Our target was a polyketide cyclase from Caryophanon, with this sequence: MKEATYEVMFTRSAYEVYDALRHIDSWAHLAPNYAFHTHIAQGVSHWTMNGILPSRPIQAEIRFVKEQRPTILAFTLNGLTEDFLAKGQVIITPTASGCSMFVQVRAEATGRSKLLLNPLIHTALPRVTKHLSDKLHHFIEQQ

The starting minibinder read: SSEEILKYLLKLAEKTKDPEVKKAVKQAFKNFKKMKKDDDNDEDILISIENFMQFFLFFDDDD

The predicted pose of the binder on its target:
């Protein structure tokens, strides 16, 4: 299973960054091809992203599995339309001028198509991790 | 058909500027050809590949 990591520095406090990340409603629209999301339970949401075919949207469940405010937020992403699993965590460390955010994400296709999908997933994972982290950084810094 | 989807994916891969993405797509096609085939099931798998290619191929240009 391939892991992507990325680190960004904020001028906001660790508590501000943690709370912004935990409040997914404010930033969910930054996800690639985002259409909408719904809350299923505390810390559990279902997300829909537009695919190339309107009749075949991409759907996934995101579940927060560890919440240690303000330092650790961990999650799983289970594909609902694709046989796909991701696991990740965010580690937020106070600094003299704000905080740092260290992101770690692992992902794999898990079904019959894993030999086909995993090369694409492993190529995409560092790029998606960096781009979403940078979008979140910009969004949070401008609040 | 699966052949039509495969031709489309090859054309889409040629549009990417990223050599690592292009290499990954070509490897996916080699792996697809190694699988024993049923055209109906293979079509759904290829559509999934297309969705992932759209997901990262077009967002790499968003600098």
């Amino acid at each position: 299973m391939k892991e992507a990591t990325y680190e960004v520095m904020f001028t906001r406090s660790a508590y501000e960054v943690y709370d912004a990340l935990r409040h997914i409603d404010s930033w969910a629209h930054l996800a690639p091809n985002y259409a909408f999301h719904t809350h299923i339970a505390q810390g559990v949401s279902h997300w829909t992203m537009n695919g190339i075919l309107p009749s075949r949207p991409i759907q996934a469940e995101i579940r927060f599995v560890k919440e240690q405010r303000p330092t650790i937020l961990a999650f799983t992403l289970n594909g609902l339309t694709e046989d796909f699993l991701a696991k990740g965590q965010v580690i937020i460390t106070p600094t003299a001028s704000g905080c740092s955010m260290f992101v770690q994400v692992r992902a794999e296709a898990t079904g019959r198509s894993k030999l086909l999908l995993n090369p694409l997933i492993h190529t995409a994972l560092p790029r998606v991790t960096k781009h979403l982290s940078d979008k979140l950084h910009h969004f949070i810094e401008q609040q | 058909s699966s052949e039509e989807i495969l031709k489309y994916l090859l054309k889409l891969a040629e549009k990417t500027k990223d050599p690592e993405v292009k290499k990954a797509v070509k490897q996916a096609f080699k792996n697809f050809k190694k699988m024993k085939k049923d055209d109906d099931n293979d079509e759904d798998i290829l559509i999934s590949i297309e969705n992932f290619m759209q997901f990262f191929l077009f967002f790499d240009d968003d600098d």

Every structure and outcome here was computed, with the effect of each sequence change inferred from a predicted interface rather than measured.

## Mutant 1

We began with N31Q, M53L, Q54A and D60A in the binder. N31 had hydrogen-bonded to the backbone of target L115, M53 grazed target L120, Q54 rested on target I52, and D60 had no regular partner.

This mutant was predicted to engage the target less strongly than the starting design, which remained the incumbent, our best so far. It could not be placed reliably on the target, so no contacts explained the loss.

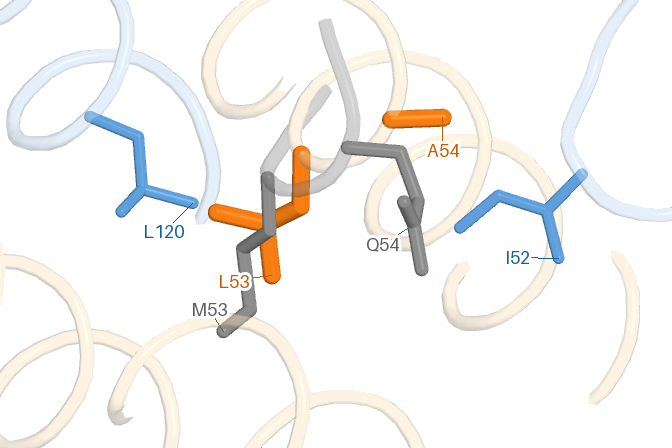
Binder replacements Q54A and M53L near target I52 and L120, with old side chains gray, new ones orange and target residues blue. Only one of the repeated predictions is pictured each time, with dashes for its possible hydrogen bonds; the text follows the consensus of the predictions, so the two can differ.

## Mutant 2

Next came N31A, I47H and N51F. On the target, N31 had bonded to the L115 backbone, I47 lay against L53 and R56, and N51 touched I58 while bonding to the I52 backbone.

Together they strengthened predicted binding and were carried forward. A31 now met target L116, H47 stayed on target R56, and F51 covered target M49 and I58. Nonpolar packing may have outweighed the lost hydrogen bonds, though no single replacement could take the credit.

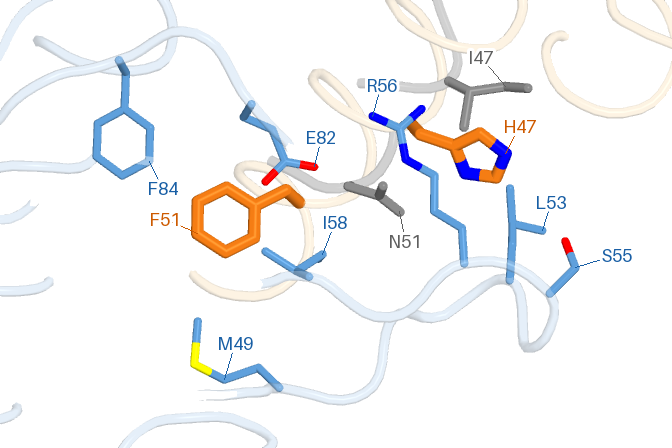
Binder N51F and I47H among target M49, L53, R56, I58 and E82.

## Mutant 3

Then we had E50L, F51Y and D62Q. E50 had hydrogen-bonded to the backbone of target I52 and L53, F51 sat on target M49 and I58, and D62 brushed target H131.

The modelled complex was likely looser than the incumbent's. L50 still touched target I52 and L53 but lacked those bonds, and Y51 lost target M49. Either loss could have mattered, despite new backbone bonds elsewhere.

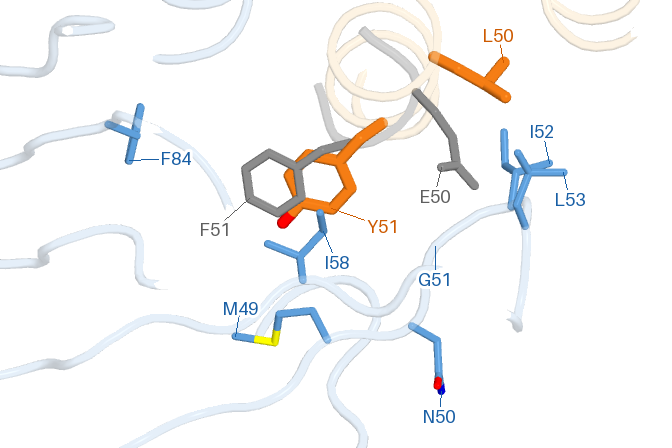
Binder E50L and F51Y beside target M49, I52, L53 and I58.

## Mutant 4

Consider a lone replacement, H47D, where the histidine had leaned on target R56.

It likely disfavored complex formation, and H47 stayed. Now, D47 did form a salt bridge with R56, but binder D44 lost its own bridge to that arginine. The new charge apparently just displaced an existing partner.

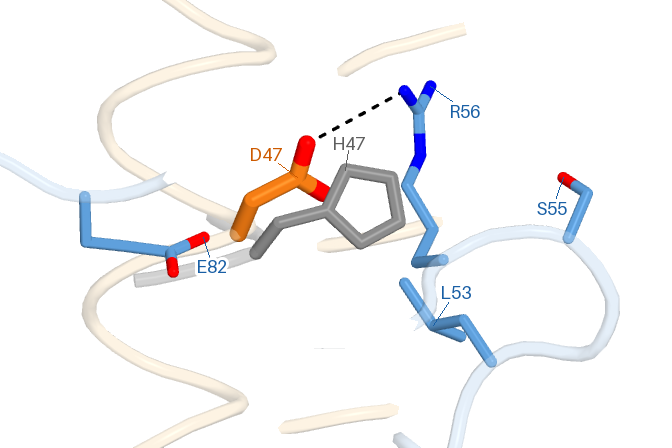
Binder H47D with target L53, S55, R56 and E82.

## Mutant 5

F58W enlarged a binder ring that lay against target P32, H131 and K135.

Owing to this replacement, the predicted complex strengthened, and W58 joined the incumbent. The tryptophan kept those partners and also reached target L132, while binder Q54 gained contacts with target N33 and N50. The broader ring probably filled this site more completely.

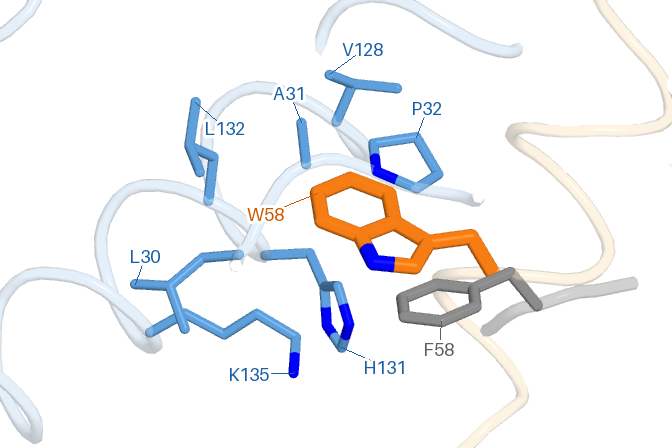
Binder F58W amid target P32, V128, H131, L132 and K135.

## Mutant 6

This mutant combined V25W, F32Y, W58Q and F59S. On the target, V25 had skimmed L120 and F32 skimmed L116, W58 spanned P32, H131, L132 and K135, and F59 met R127 and H131.

The set rendered the binder less sticky in the prediction and was dropped. Q58 retained only target P32, and S59 only target R127, while W25 and Y32 stayed marginal. Losing two neighboring aromatic rings was the plausible cause.

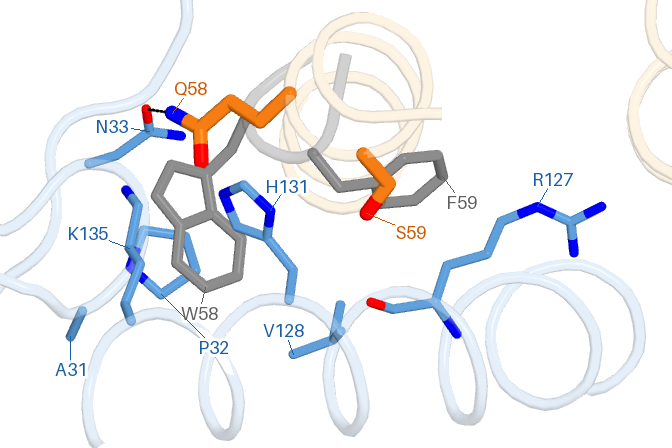
Binder W58Q and F59S facing target P32, R127, H131 and K135.

## Mutant 7

What about M53N alone? The methionine had made only glancing contact with target I52.

This mutant was predicted to engage the target far less strongly than the incumbent did. N53 still grazed I52, but binder Y8 and Q54 came away from that residue, and binder I5 left target L53. Perhaps methionine supported the packing between the binder's first and third helices in a way that short, polar asparagine could not.

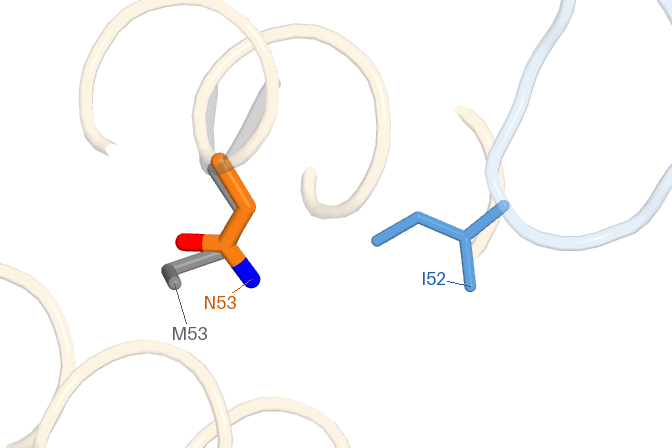
Binder M53N next to target I52.

## Mutant 8

Here the replacements were Q27N, A28V, I49L and F59L. Q27 had brushed target P119, both A28 and I49 touched target L116 and L120, and F59 rested on target R127 and H131.

The combination strengthened computed binding, and all four were kept. L59 added target V128, L49 shifted to target L117, V28 held the same partners, and N27 had none that lasted. Binder N41 and W58 also gained hydrogen bonds, to target S113 and the L30 backbone respectively. A closer nonpolar fit may have contributed.

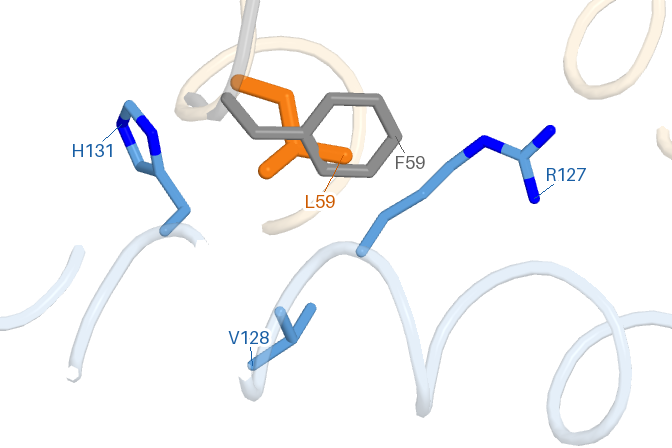
Binder F59L against target R127, V128 and H131.

## Mutant 9

We turned to L12I, V28A and L59M. Across the interface, L12 had touched I52, V28 touched L116 and L120, and L59 touched R127, V128 and H131.

The complex was expected to be looser, so the incumbent stood. I12 and M59 preserved their positions' contacts, but A28 no longer reached target L116, and binder N41 lost its bond to target S113. The smaller side chain at 28 was a reasonable suspect, though never tested alone.

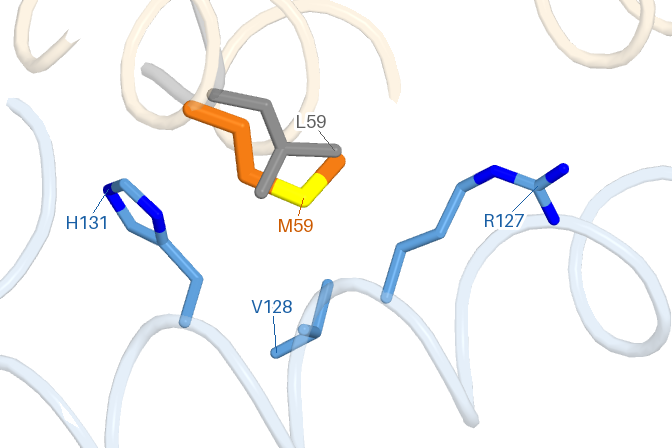
Binder L59M against target R127, V128 and H131.

## Mutant 10

M35L and L59H arrived as a pair. M35 had lain on target L116, and L59 on target R127, V128 and H131.

The pair likely disfavored complex formation by a wide margin and was discarded. No trustworthy bound structure emerged. Polar histidine might have suited target V128 poorly, but that was only conjecture.

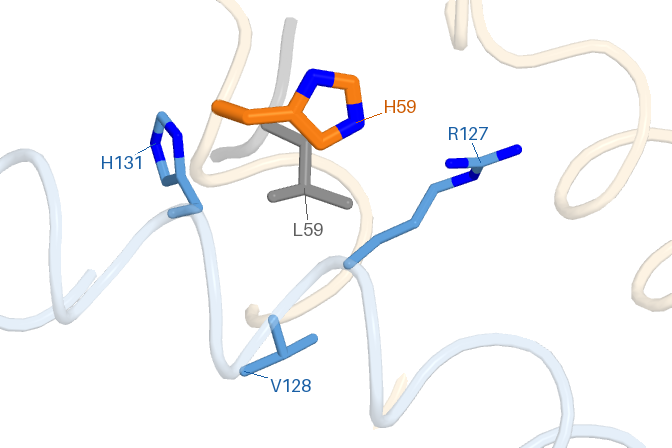
Binder L59H near target R127, V128 and H131.

## Mutant 11

Now take L9R, A24H, E50Q and F55L. On the target, L9 had grazed I52, A24 touched T123, E50 bonded to the I52 and L53 backbone, and F55 met P32 and V128.

With these replacements, the modelled complex weakened sharply, and none was kept. H24 gained a hydrogen bond to target T123 and L55 held its partners, but Q50 lost the backbone bonds and R9 found no stable contact. Binder Y8 and L12 lost packing too, suggesting that the first helix had been disturbed.

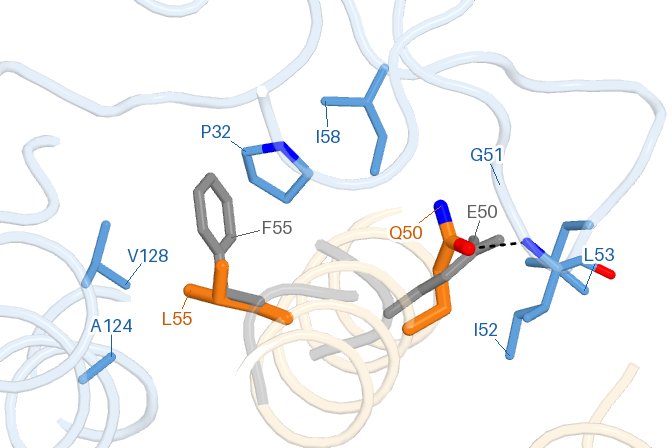
Binder E50Q and F55L with target P32, I52, L53 and V128.

## Mutant 12

The next set was F32V, N41D, I45L and W58F. Their target partners had been L116 for F32, R112 and S113 for N41, and S113 and L116 for I45. W58 occupied its site by target P32 and bonded to the L30 backbone.

These made the binder far less sticky in the prediction, leaving the incumbent in place. D41 formed a salt bridge with target R112 and L45 met target L116 and L117, but V32 lost contact and F58 lacked the L30 bond. Phenylalanine has no ring NH to donate, which may have been part of the cost.

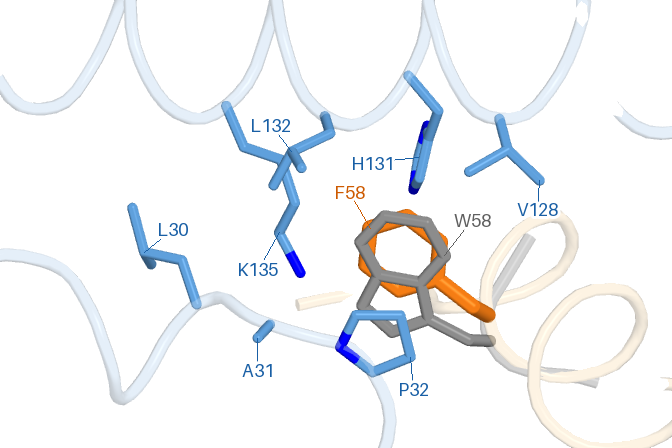
Binder W58F among target L30, P32, H131 and L132.

## Mutant 13

N27K and D63N changed two binder residues that had no consistent contact with the target.

This mutant was predicted to engage the target more strongly and became the incumbent. K27 still had no steady partner, N63 just brushed target K135, and binder L9 took over from I5 on target L53. Both replacements made the net charge more positive, but the contacts offered no clear explanation.

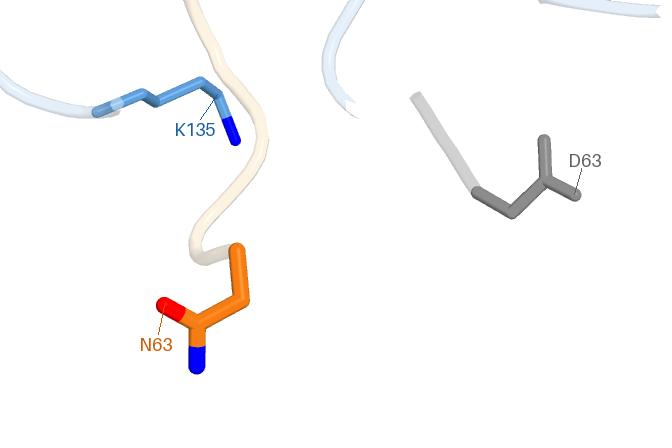
Binder D63N near target K135, with the old binder overlaid on the new pose.

## Mutant 14

Then came L9K, V25T, V28L and F56G. On the target, L9 had touched L53, V25 skimmed L120, V28 met L116 and L120, and F56 covered L120 and A124.

The set greatly weakened predicted binding and was dropped. Without a dependable pose, we could only infer a cause: glycine removed a large nonpolar side chain and tends to destabilize helices, though the other replacements may have shared the blame.

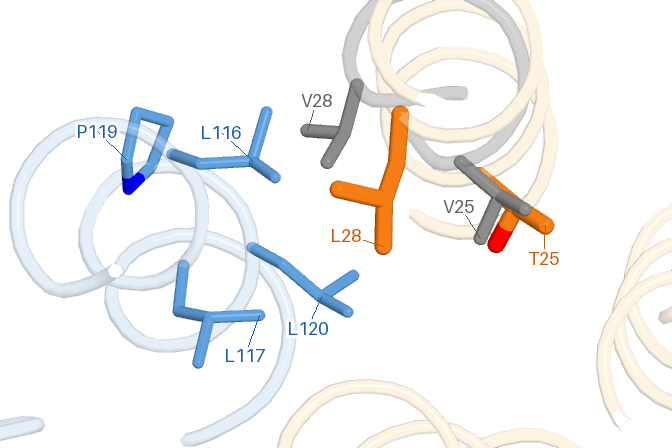
Binder V28L and V25T near target L116, L117, P119 and L120.

## Mutant 15

V28Y was paired with W58F. V28 had sat on target L116 and L120, while W58 packed around target P32 and H131 and bonded to the L30 backbone.

The computed complex was likely far looser than the incumbent's. Y28 added target L117, and F58 kept the packing but again lacked the L30 bond. Binder N41 also let go of target R112. The missing bonds, crowding by tyrosine, or both could have been responsible.

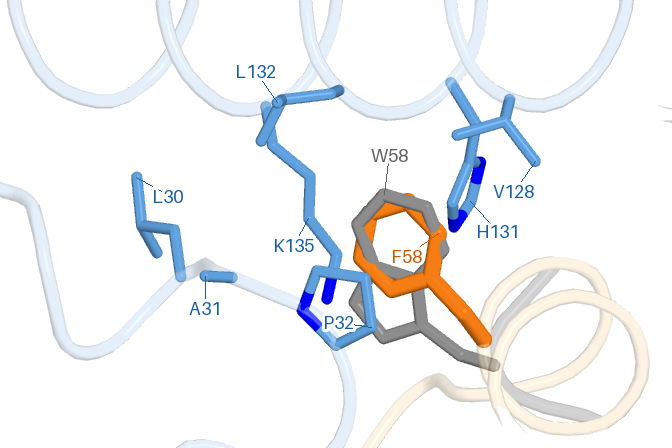
Binder W58F with target L30, P32, V128, H131 and K135.

## Mutant 16

This mutant carried A24L, F32Y, Q54M and F55V. On the target, A24 had touched T123 and F32 touched L116. Q54 contacted target N33, M49, N50 and I52, partly through hydrogen bonds, and F55 met target P32, M49 and V128.

The combination likely favored complex formation and was carried forward. L24 spread across target P119, L120 and T123, Y32 stayed on target L116, and M54 lay against target P32, N33 and I52. V55 merely grazed target V128, so the new packing at 24 and 54 presumably compensated.

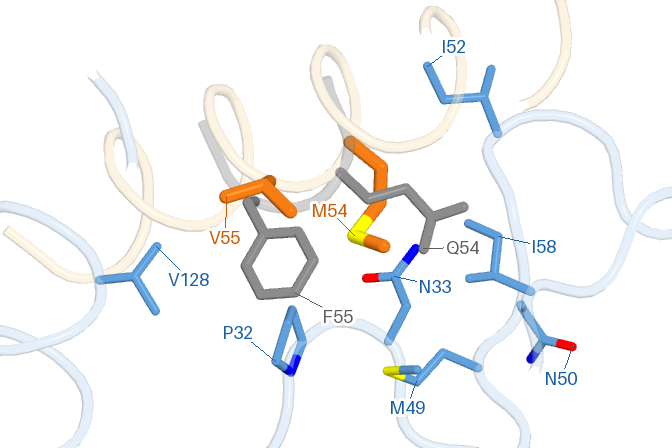
Binder Q54M and F55V among target P32, N33, M49, I52 and V128.

## Mutant 17

N41E altered a binder loop residue that by then had no lasting target contact.

With this replacement, the predicted complex held about as well as before, and the incumbent stayed. E41 formed a salt bridge with target R112 while binder D42 lost its packing there, plausibly an even trade.

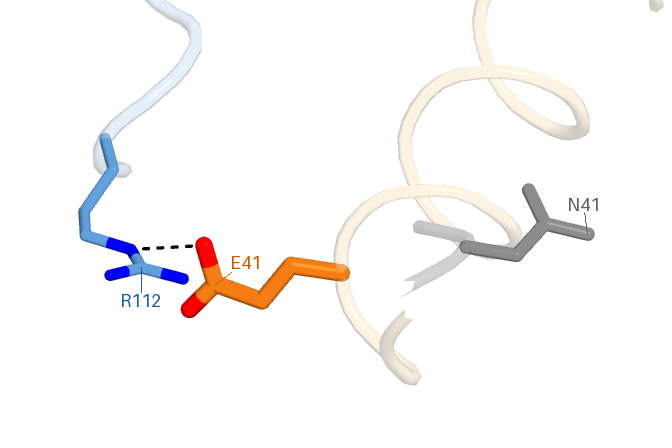
Binder N41E beside target R112, with the old binder overlaid on the new pose.

## What the predictions favored

The best design was mutant 16, predicted to bind far better than the start. It carried A24L, Q27K, A28V, N31A, F32Y, I47H, I49L, N51F, Q54M, F55V, F58W, F59L and D63N.

Its sequence read: SSEEILKYLLKLAEKTKDPEVKKLVKKVFKAYKKMKKDDDNDEDILHSLEFFMMVFLWLDDDN

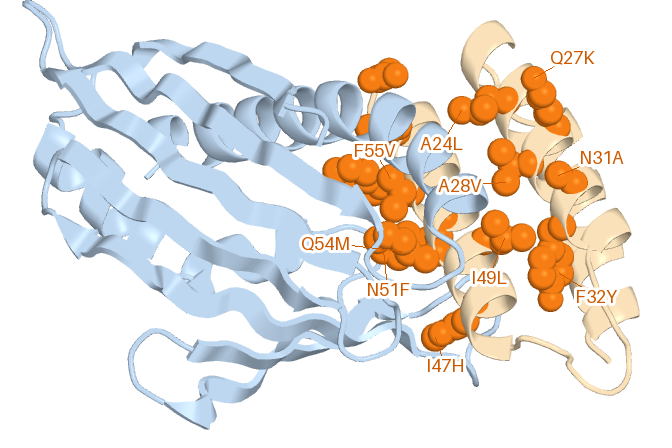
The final complex, with the target pale blue, the binder pale orange and side chains changed from the start as orange spheres.

So what did this target want? The predictions favored a largely nonpolar binder face. The clearest preference was tryptophan at 58, against target P32, V128, H131, L132 and K135. Single replacements also supported methionine over asparagine at 53, beside target I52, and histidine over aspartate at 47, against target R56.

Evidence from combinations was less certain. It favored leucine at 24 and valine at 28 along the target's L116 to T123 helix, with phenylalanine at 56 by target A124. It also favored phenylalanine at 51 on target I58, methionine at 54 by target P32, leucine at 59 on target V128, and glutamate at 50, which ended up paired with target R56.

The things to avoid, by these predictions, were smaller side chains at 58, polar ones at 53 or 59, glycine at 56, and departures from V28 or E50. Adding an acid at 41 or 47 brought no predicted gain either, since each new salt bridge came with the loss of a neighbor's contact.